The starting design is an antibody Fv that sits on its target, a putative transcriptional regulator, mainly through its heavy-chain loops.

Target sequence: MNKKYNLFPKLIECRELLGYTQSDMADIAGVSPETYKKHERGLFDFRLTEMLAIQENVNDELQTNLTLDELFRIEKIV

Starting design: VH: EVQLVESGGGLVQPGGSLRLSCAASGFTFELYFMHWVRQAPGKGLEWVGWILASSGKTDYADSVKGRFTISADTSKNTAYLQMNSLRAEDTAVYYCARGFQRWRYWGQGTLVTVSS VL: DIQMTQSPSSLSASVGDRVTITCRASQDIDNYLAWYQQKPGKAPKLLIYSASYLESGVPSRFSGSGSGTDFTLTISSLQPEDFATYYCQQSYSRLRTFGQGTKVEIK

In silico complex, binder last:
């Protein structure tokens, strides 16, 4: 198995729980859908303002208190 | 605390126009989907449309497409429903609501009566 | 458009009864279904989201079940304050739709 990193597992989990498309997430973050797709693929870093917008919406809609660290963590697959 | 307050309802003649407002407070307005929902007297809930102010994107129910326009002013934390070419069947209490799947916050409603 | 059909349209029940309301979608909507309660002269109140998740502050006698096309709201022991009209609502489509409502009357 050639796995390296599980990119943004919590962010993707939250997006799926909310029923958001990547386009919906892009709209919340204030970026294009193409930019958001690149973010989730790890091709290009989220900006702080984008992360704060997503964090606020996700925490409120899911009634959680995820930190930016928790929400945007990437995980190495061992 | 999250609050939504509708205003602008009233009596209007068929073919007329009216603009409703949904004043929001207690949250970062442009990051949330805002919906308009109406309820004719003695009838059920009918979704009218939504806006996401951060993108300006909207969608509408078929029953109002071409006649109603949803807009927002983020500087005033307010969503608007512009209703044109009004018909008797548009008579309803109009609510605004915030959310995507979980619409926890609703306004009190404002009554629109379309009658000659 | 995704059409939501509730049944029954109305029912009468006694305090303590188990009440079941059904909602059928015209297509598979996965679990993207919410239940709302509305009392006369009031805005709707969210009870259940994602078919089976209880909204904060809603009494545990309310429960939801189902996925795909067939969904159920259950009140395990009806209370006097549960006199209301109940609506299902799908959020699978960006074009939201409500069921026609079920009026629950207390005998």
């Amino acid at each position: 198995m050639n796995k390296k990193y599980n990119l943004f597992p919590k962010l993707i989990e939250c997006r799926e729980l909310l029923g958001y498309t990547q386009s919906d997430m892009a709209d919340i973050a204030g970026v294009s859908p193409e930019t958001y797709k690149k973010h989730e693929r790890g091709l290009f870093d989220f900006r702080l303002t984008e992360m704060l917008a997503i964090q606020e919406n996700v925490n409120d809609e899911l009634q959680t208190n995820l930190t930016l660290d928790e929400l945007f963590r990437i995980e190495k697959i061992v | 605390e999250v609050q939504l307050v509708e205003s602008g309802g009233g009596l209007v003649q068929p073919g007329g126009s009216l603009r409703l407002s949904c004043a929001a407070s207690g949250f970062t307005f442009e990051l949330y989907f805002m919906h308009w929902v109406r309820q004719a007297p003695g009838k059920g809930l009918e979704w009218v449309g939504w806006i996401l102010a951060s993108s300006g994107k909207t969608d509408y129910a078929d029953s109002v497409k071409g006649r109603f326009t949803i807009s927002a002013d983020t500087s005033k934390n307010t969503a608007y429903l512009q209703m044109n070419s009004l018909r008797a069947e548009d008579t309803a209490v109009y609510y605004c609501a915030r959310g995507f799947q979980r619409w926890r916050y609703w306004g009190q409603g404002t009554l629109v009566t379309v009658s000659s | 458009d995704i059409q939501m059909t509730q049944s029954p349209s109305s029912l009468s029940a006694s305090v303590g009864d188990r009440v079941t309301i059904t909602c059928r979608a015209s297509q598979d909507i996965d679990n993207y279904l919410a239940w709302y309660q509305q009392k006369p002269g009031k805005a709707p109140k969210l009870l259940i989201y994602s078919a089976s998740y209880l909204e904060s502050g809603v009494p545990s006698r309310f429960s939801g079940s189902g996925s795909g096309t067939d969904f159920t709201l259950t009140i395990s022991s009806l209370q006097p304050e549960d006199f209301a009209t109940y609506y299902c609502q799908q959020s699978y489509s960006r074009l939201r739709t409500f069921g026609q409502g079920t009026k629950v009357e207390i005998k």

Every structure and binding effect described here is computed, not measured. Numbering runs sequentially along each chain, without an antibody numbering scheme.

In CDR-H1, heavy L31 and Y32 lie against the target helix carrying A53, E56, N57 and D60. CDR-H2 gathers around target D27, which forms a salt bridge with heavy K57. CDR-H3 reaches from target L18 and Y20 to D60, E61 and Q63, while light Y32 rests on target G19.

Trial 1 combines heavy S54I and R102F, and with both in place the binder is predicted to outbind the starting design. Heavy I54, in CDR-H2, gives up the serine's hydrogen bond to the backbone of target D27 and only grazes D27 and I28. Heavy F102, in CDR-H3, trades the arginine's contacts with target E61 for a nonpolar one with L18. Heavy R98 gains a salt bridge to target E61, while heavy R104 loses its bridge to D60. Covering the leucine may help, though neither change is tested alone. Both are carried forward as the running best.

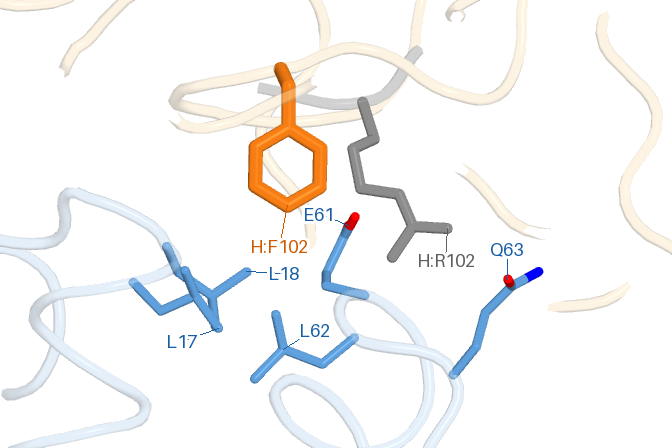
Heavy R102F near target L18 and E61, with the old side chain gray, the new one orange and target residues blue. These views use one predicted model apiece and draw its polar contacts as dashes; the text counts only contacts that most of the models share.

Trial 2 introduces heavy F102P and light Y32R, which are predicted to loosen binding. Heavy F102 lies against target L18, and light Y32, in CDR-L1, now only skims target E16 and G19. The variant cannot be placed reliably, so its contacts are unknown. Proline removes the aromatic ring and restricts the backbone, either of which could unsettle CDR-H3. The running best stands.

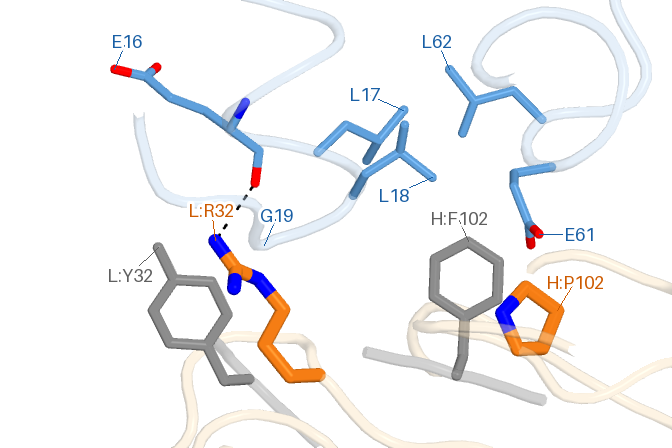
Heavy F102P and light Y32R near target E16, L18, G19 and E61.

With heavy F100P and light Y49V, trial 3 is expected to bind far less tightly. Heavy F100, in CDR-H3, covers target G19, Y20 and D24, whereas light Y49 is a framework residue with no lasting target contact. No dependable pose emerges. Losing the phenylalanine's broad face is a plausible cause, although the tyrosine could matter indirectly. Neither change is kept.

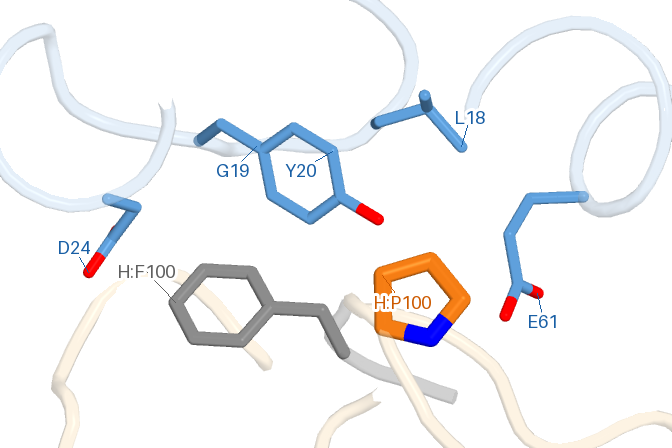
Heavy F100P near target G19, Y20 and D24, with the variant laid onto the earlier pose.

The thing to know about trial 4, heavy K57R with Q101H, is that it greatly weakens the predicted interaction. Heavy K57 pairs with target D27, and heavy Q101 nestles against target L18 and G19. Arginine keeps the positive charge and histidine remains polar, yet the variant's position is uncertain. Shape may matter as much as chemical class here. Both changes are dropped.

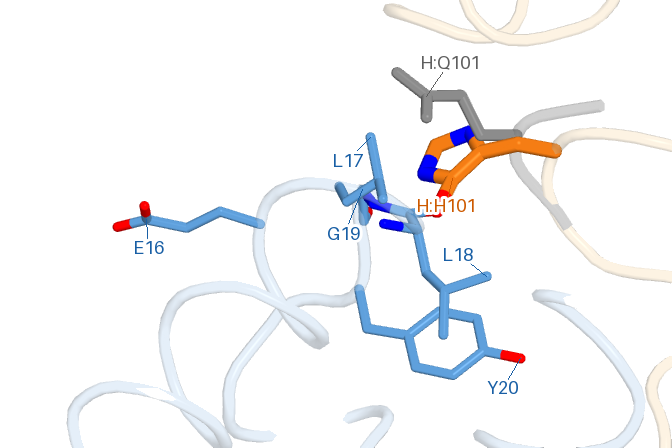
Heavy Q101H near target L18, G19 and Y20.

In trial 5, the predicted effect of heavy L52T with light Y32R is strongly favorable. Where light Y32 made only glancing contact, the arginine lies against target G19, hydrogen-bonds to its backbone and forms a salt bridge with D24. Its long, positive side chain suits an exposed carbonyl beside an acid. Heavy T52, in CDR-H2, largely withdraws from target D27, which the leucine pressed against. The pose shifts: heavy L31 reaches target L52, and heavy Y32 gains a hydrogen bond to target E56 as heavy T28 loses its own.

The arginine's contacts offer an attractive explanation, but it also appeared in trial 2, so either the proline masked its benefit or the threonine contributes here. Both changes join the running best.

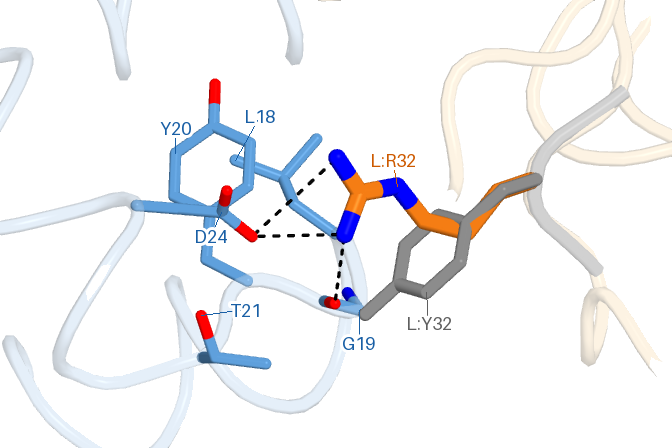
Light Y32R near target G19 and D24, with the old binder laid onto the new pose.

With heavy F33W and light R32Y in place, the trial 6 binder appears to underperform the running best by a wide margin in the prediction. Heavy F33, in CDR-H1, fits against target D27 and I28, where tryptophan may be too bulky. Restoring the light-chain tyrosine removes the charge that pairs with target D24. Without a trustworthy pose, the two explanations cannot be separated. The pair is discarded.

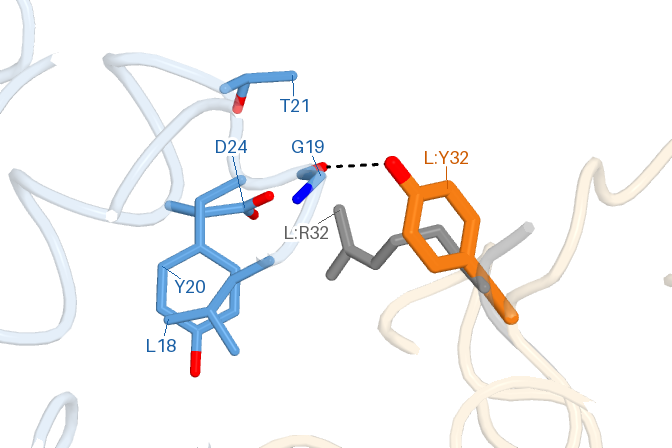
Light R32Y near target G19, T21 and D24.

Engineered into the running best in trial 7, heavy L31I and R104G sharply loosen predicted binding. Heavy L31 sits against target L52, A53 and E56, and its backbone hydrogen-bonds to N57. Heavy R104, in CDR-H3, bonds to the backbone of target D60 and E61 and touches Q63. The variant finds no convincing placement. Glycine, which removes the side chain and makes the loop more flexible, seems the more disruptive change. Neither is retained.

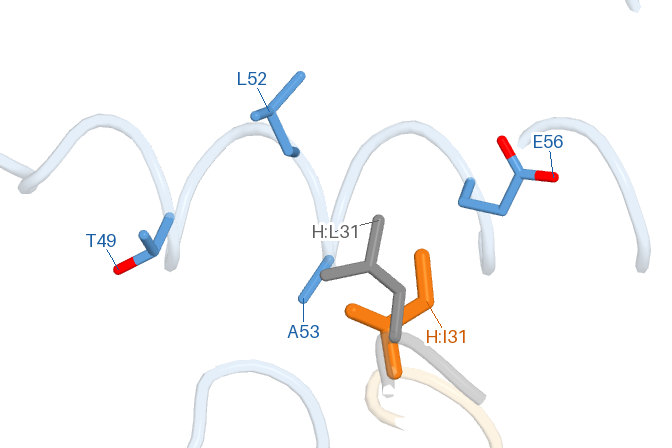
Heavy L31I near target L52, A53 and E56.

With light N31K and E55Q, trial 8 is expected to bind more tightly. Light N31, in CDR-L1, brushes target L17, while the lysine makes no persistent contact. Light E55, in CDR-L2, has no stable partner, and the glutamine just reaches target Q63. These contacts do not explain the gain. Both changes make the binder more positive, which may suit this acidic surface, and both enter the running best.

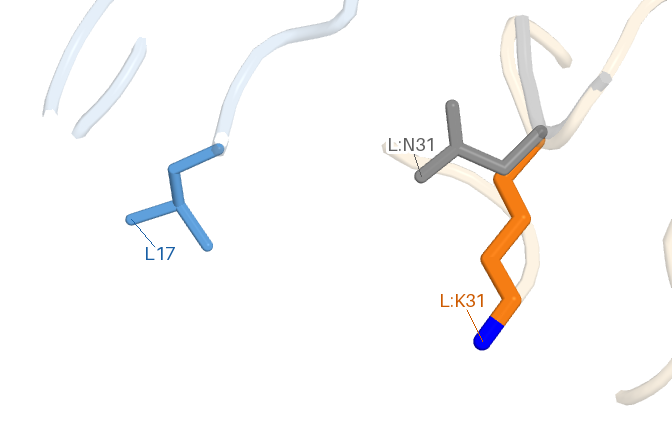
Light N31K near target L17.

Trial 9 pairs heavy F100E with Y105R, and the predicted interaction is much weaker. Heavy F100 now lies on target Y20, D24 and I28, while heavy Y105, at the end of CDR-H3, is only marginally in touch with target D60. The model yields no reliable arrangement. Glutamate would remove nonpolar cover and put a negative charge beside target D24, a likely mismatch. The running best is unchanged.

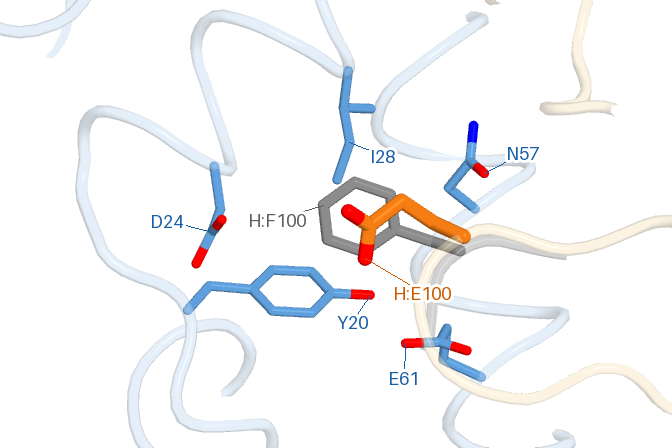
Heavy F100E near target Y20, D24 and I28, with the variant laid onto the earlier pose.

In trial 10, the predicted effect of heavy L31V with S55G is roughly neutral. The shorter valine no longer reaches target L52 but keeps the contacts with A53 and E56 and the backbone bond to N57. Heavy G55, in CDR-H2, retains little of the serine's contact with target G30. Meanwhile heavy I54 meets target T49 and heavy K57 settles against target D27, perhaps offsetting the losses. The changes are not adopted.

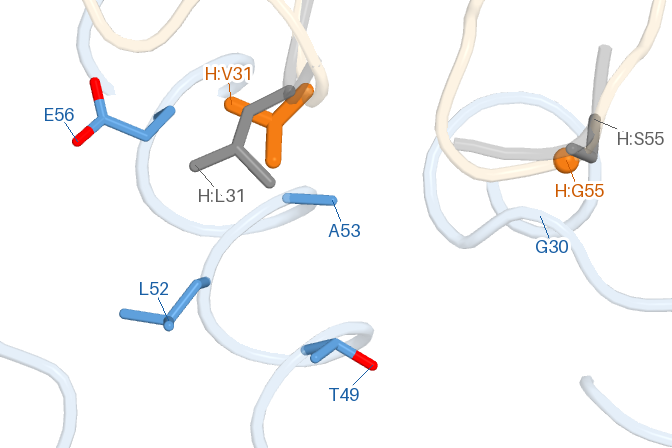
Heavy L31V and S55G near target G30, L52, A53 and E56.

With heavy Y32R and F100W in place, trial 11 is predicted to fall far short of the running best. Heavy Y32 hydrogen-bonds to target E56 and lies against E56 and D60; the arginine forms a salt bridge with E56 but leaves D60. The tryptophan keeps target Y20 and I28, loses D24, and adds D27 and E61. Heavy L31, however, comes away from target L52, A53 and E56. New contacts, even a salt bridge, apparently cannot repay that lost fit. Both changes are set aside.

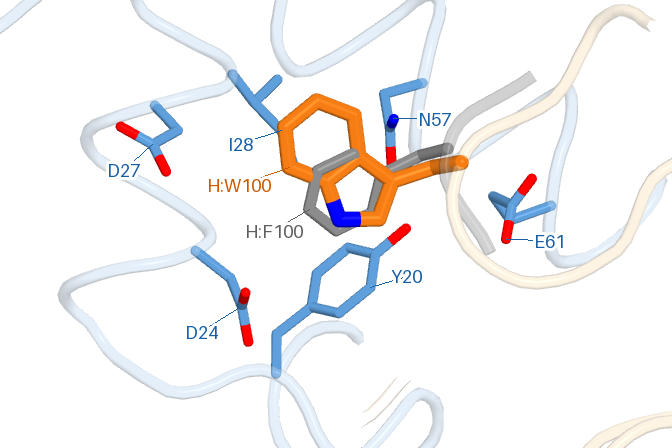
Heavy F100W near target Y20, D27, I28 and E61.

Trial 12 introduces heavy R98N and F100I, which greatly loosen binding in the model. Asparagine lacks the charge behind heavy R98's salt bridge to target D60. Isoleucine stays nonpolar but lacks the flat ring that spans target Y20, D24 and I28. The pose is unresolved, and either loss could be responsible. Neither change goes forward.

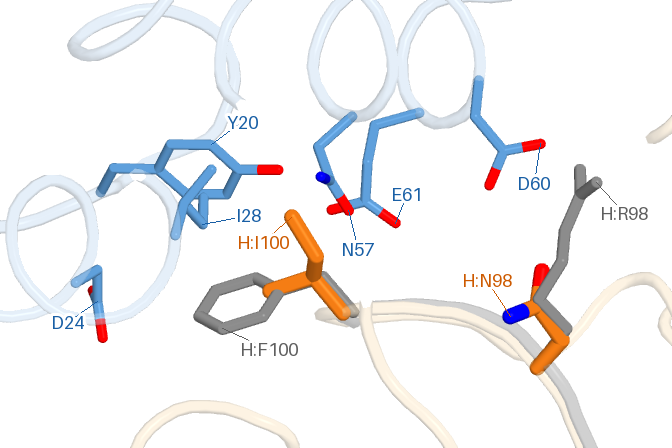
Heavy F100I and R98N near target Y20, I28 and D60, with the variant laid onto the earlier pose.

With heavy L31H and light R32K, trial 13 is expected to bind much less tightly. The histidine keeps target A53 and the backbone bond to N57 and hydrogen-bonds to E56, but loses L52. The lysine hardly reaches target G19 and makes neither the arginine's hydrogen bond there nor its bridge to D24. The pose shifts, separating heavy F100 from target I28. Positive charge alone may not replace arginine's reach and hydrogen-bonding geometry. The running best stays.

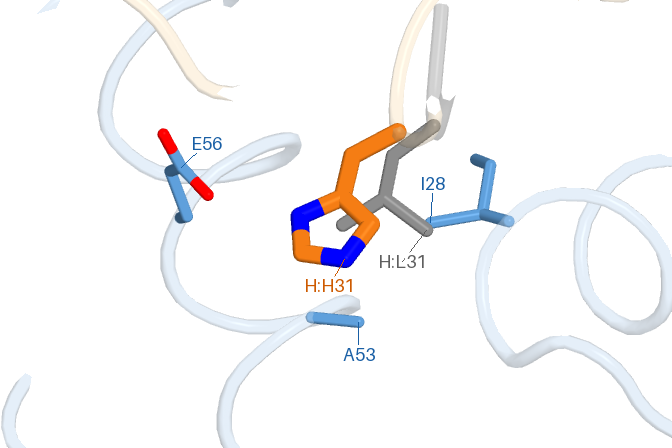
Heavy L31H near target I28, A53 and E56, with the old binder laid onto the new pose.

The thing to know about trial 14, heavy L31V with Y32D, is that it severely weakens the predicted interaction. Neither new residue stays in contact with the target helix, and heavy R98 loses its bridge to target D60. Since the valine was tolerated in trial 10, suspicion falls on the aspartate, probably repelled by target E56 and D60, where the tyrosine lay. The pair is rejected.

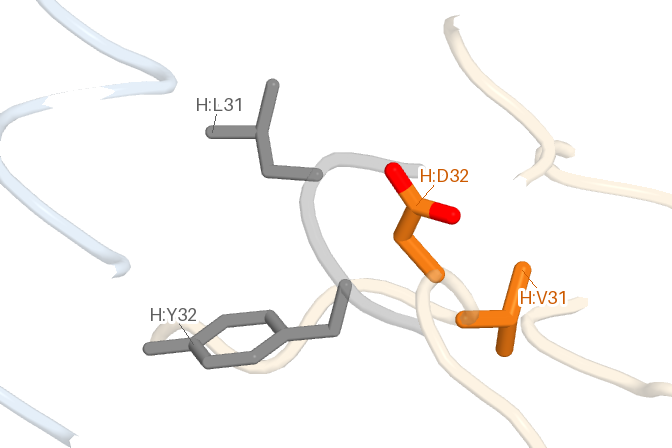
Heavy L31V and Y32D, with the old binder laid onto the new pose and no target residue close enough to draw.

In trial 15, the predicted effect of heavy F100L with light R94I is strongly detrimental. Leucine offers target Y20, D24 and I28 a smaller surface than phenylalanine, and isoleucine cannot maintain the salt bridge from light R94, in CDR-L3, to target D27. The variant's placement is too uncertain to show which matters more. Both are left behind.

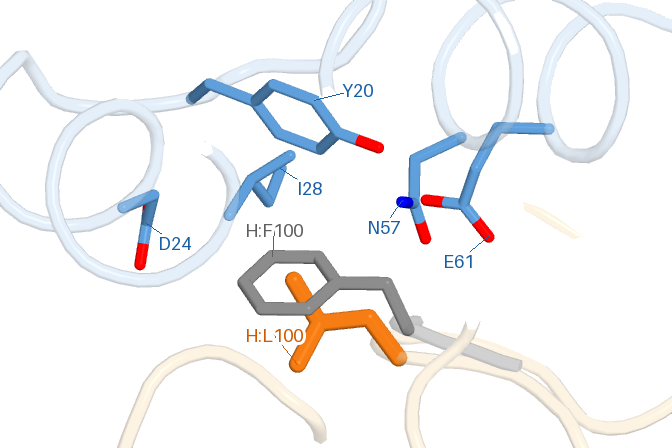
Heavy F100L near target Y20, D24 and I28, with the variant laid onto the earlier pose.

With heavy F100N and Q101V in place, trial 16 is predicted to underperform the running best substantially. The asparagine hydrogen-bonds to the backbone of target L18 and G19 and still touches Y20, but abandons D24 and I28. The valine rests on target L18 and G19, without the glutamine's hydrogen bonds to L18 and E61. The pose shifts and heavy L31 loses its packing against the helix, suggesting that CDR-H3 helps position the other loops. Neither change is kept.

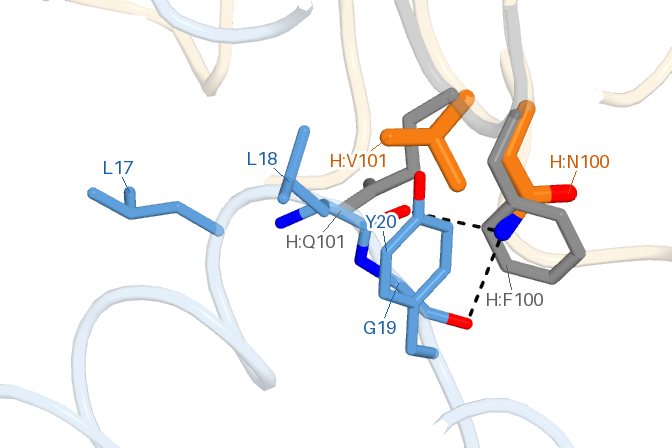
Heavy F100N and Q101V near target L18, G19 and Y20, with the old binder laid onto the new pose.

Engineered into the running best in trial 17, heavy I54V and F100I loosen predicted binding dramatically. Valine shortens the side chain touching target A29, and isoleucine again removes the ring from target Y20, D24 and I28. No credible pose results. Heavy F100I is shared with trial 12, making it the likelier cause, though it is never tested alone. The running best holds.

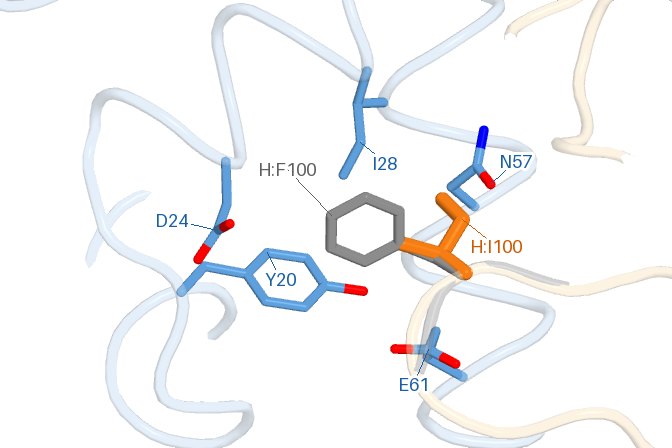
Heavy F100I near target Y20, D24 and I28, with the variant laid onto the earlier pose.

The best design overall comes from trial 8 and carries heavy L52T, S54I and R102F with light N31K, Y32R and E55Q. It is predicted to bind far better than the start, with a confidently modelled interface.

Final design: VH: EVQLVESGGGLVQPGGSLRLSCAASGFTFELYFMHWVRQAPGKGLEWVGWITAISGKTDYADSVKGRFTISADTSKNTAYLQMNSLRAEDTAVYYCARGFQFWRYWGQGTLVTVSS VL: DIQMTQSPSSLSASVGDRVTITCRASQDIDKRLAWYQQKPGKAPKLLIYSASYLQSGVPSRFSGSGSGTDFTLTISSLQPEDFATYYCQQSYSRLRTFGQGTKVEIK

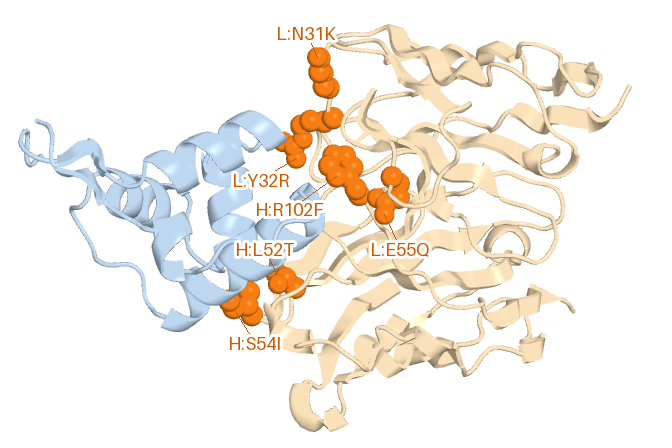
The whole final complex, with the target pale blue, the binder pale orange and side chains that differ from the start as orange spheres.

Against this target, the predictions favor a close nonpolar and aromatic fit bordered by positive charges. Phenylalanine at heavy 100 covers target Y20, D24 and I28, and every variant replacing it fares far worse, though always alongside another change. Heavy F33 and I54 extend that cover to target D27, I28 and A29. Along the target helix bearing E56, the models favor leucine or valine at heavy 31 and tyrosine at heavy 32.

Around this core, the favored design pairs arginine at light 32 with target D24 and the G19 backbone, heavy K57 and light R94 with target D27, and heavy R98 with target D60. Heavy Q101, the backbone of heavy F102 and heavy R104 supply hydrogen bonds around target E61. Because changes come in pairs, individual preferences remain inferences. The predictions argue against acidic side chains facing the target's acids, proline or glycine at CDR-H3 contact positions, and assuming that a similar side chain will preserve the fit.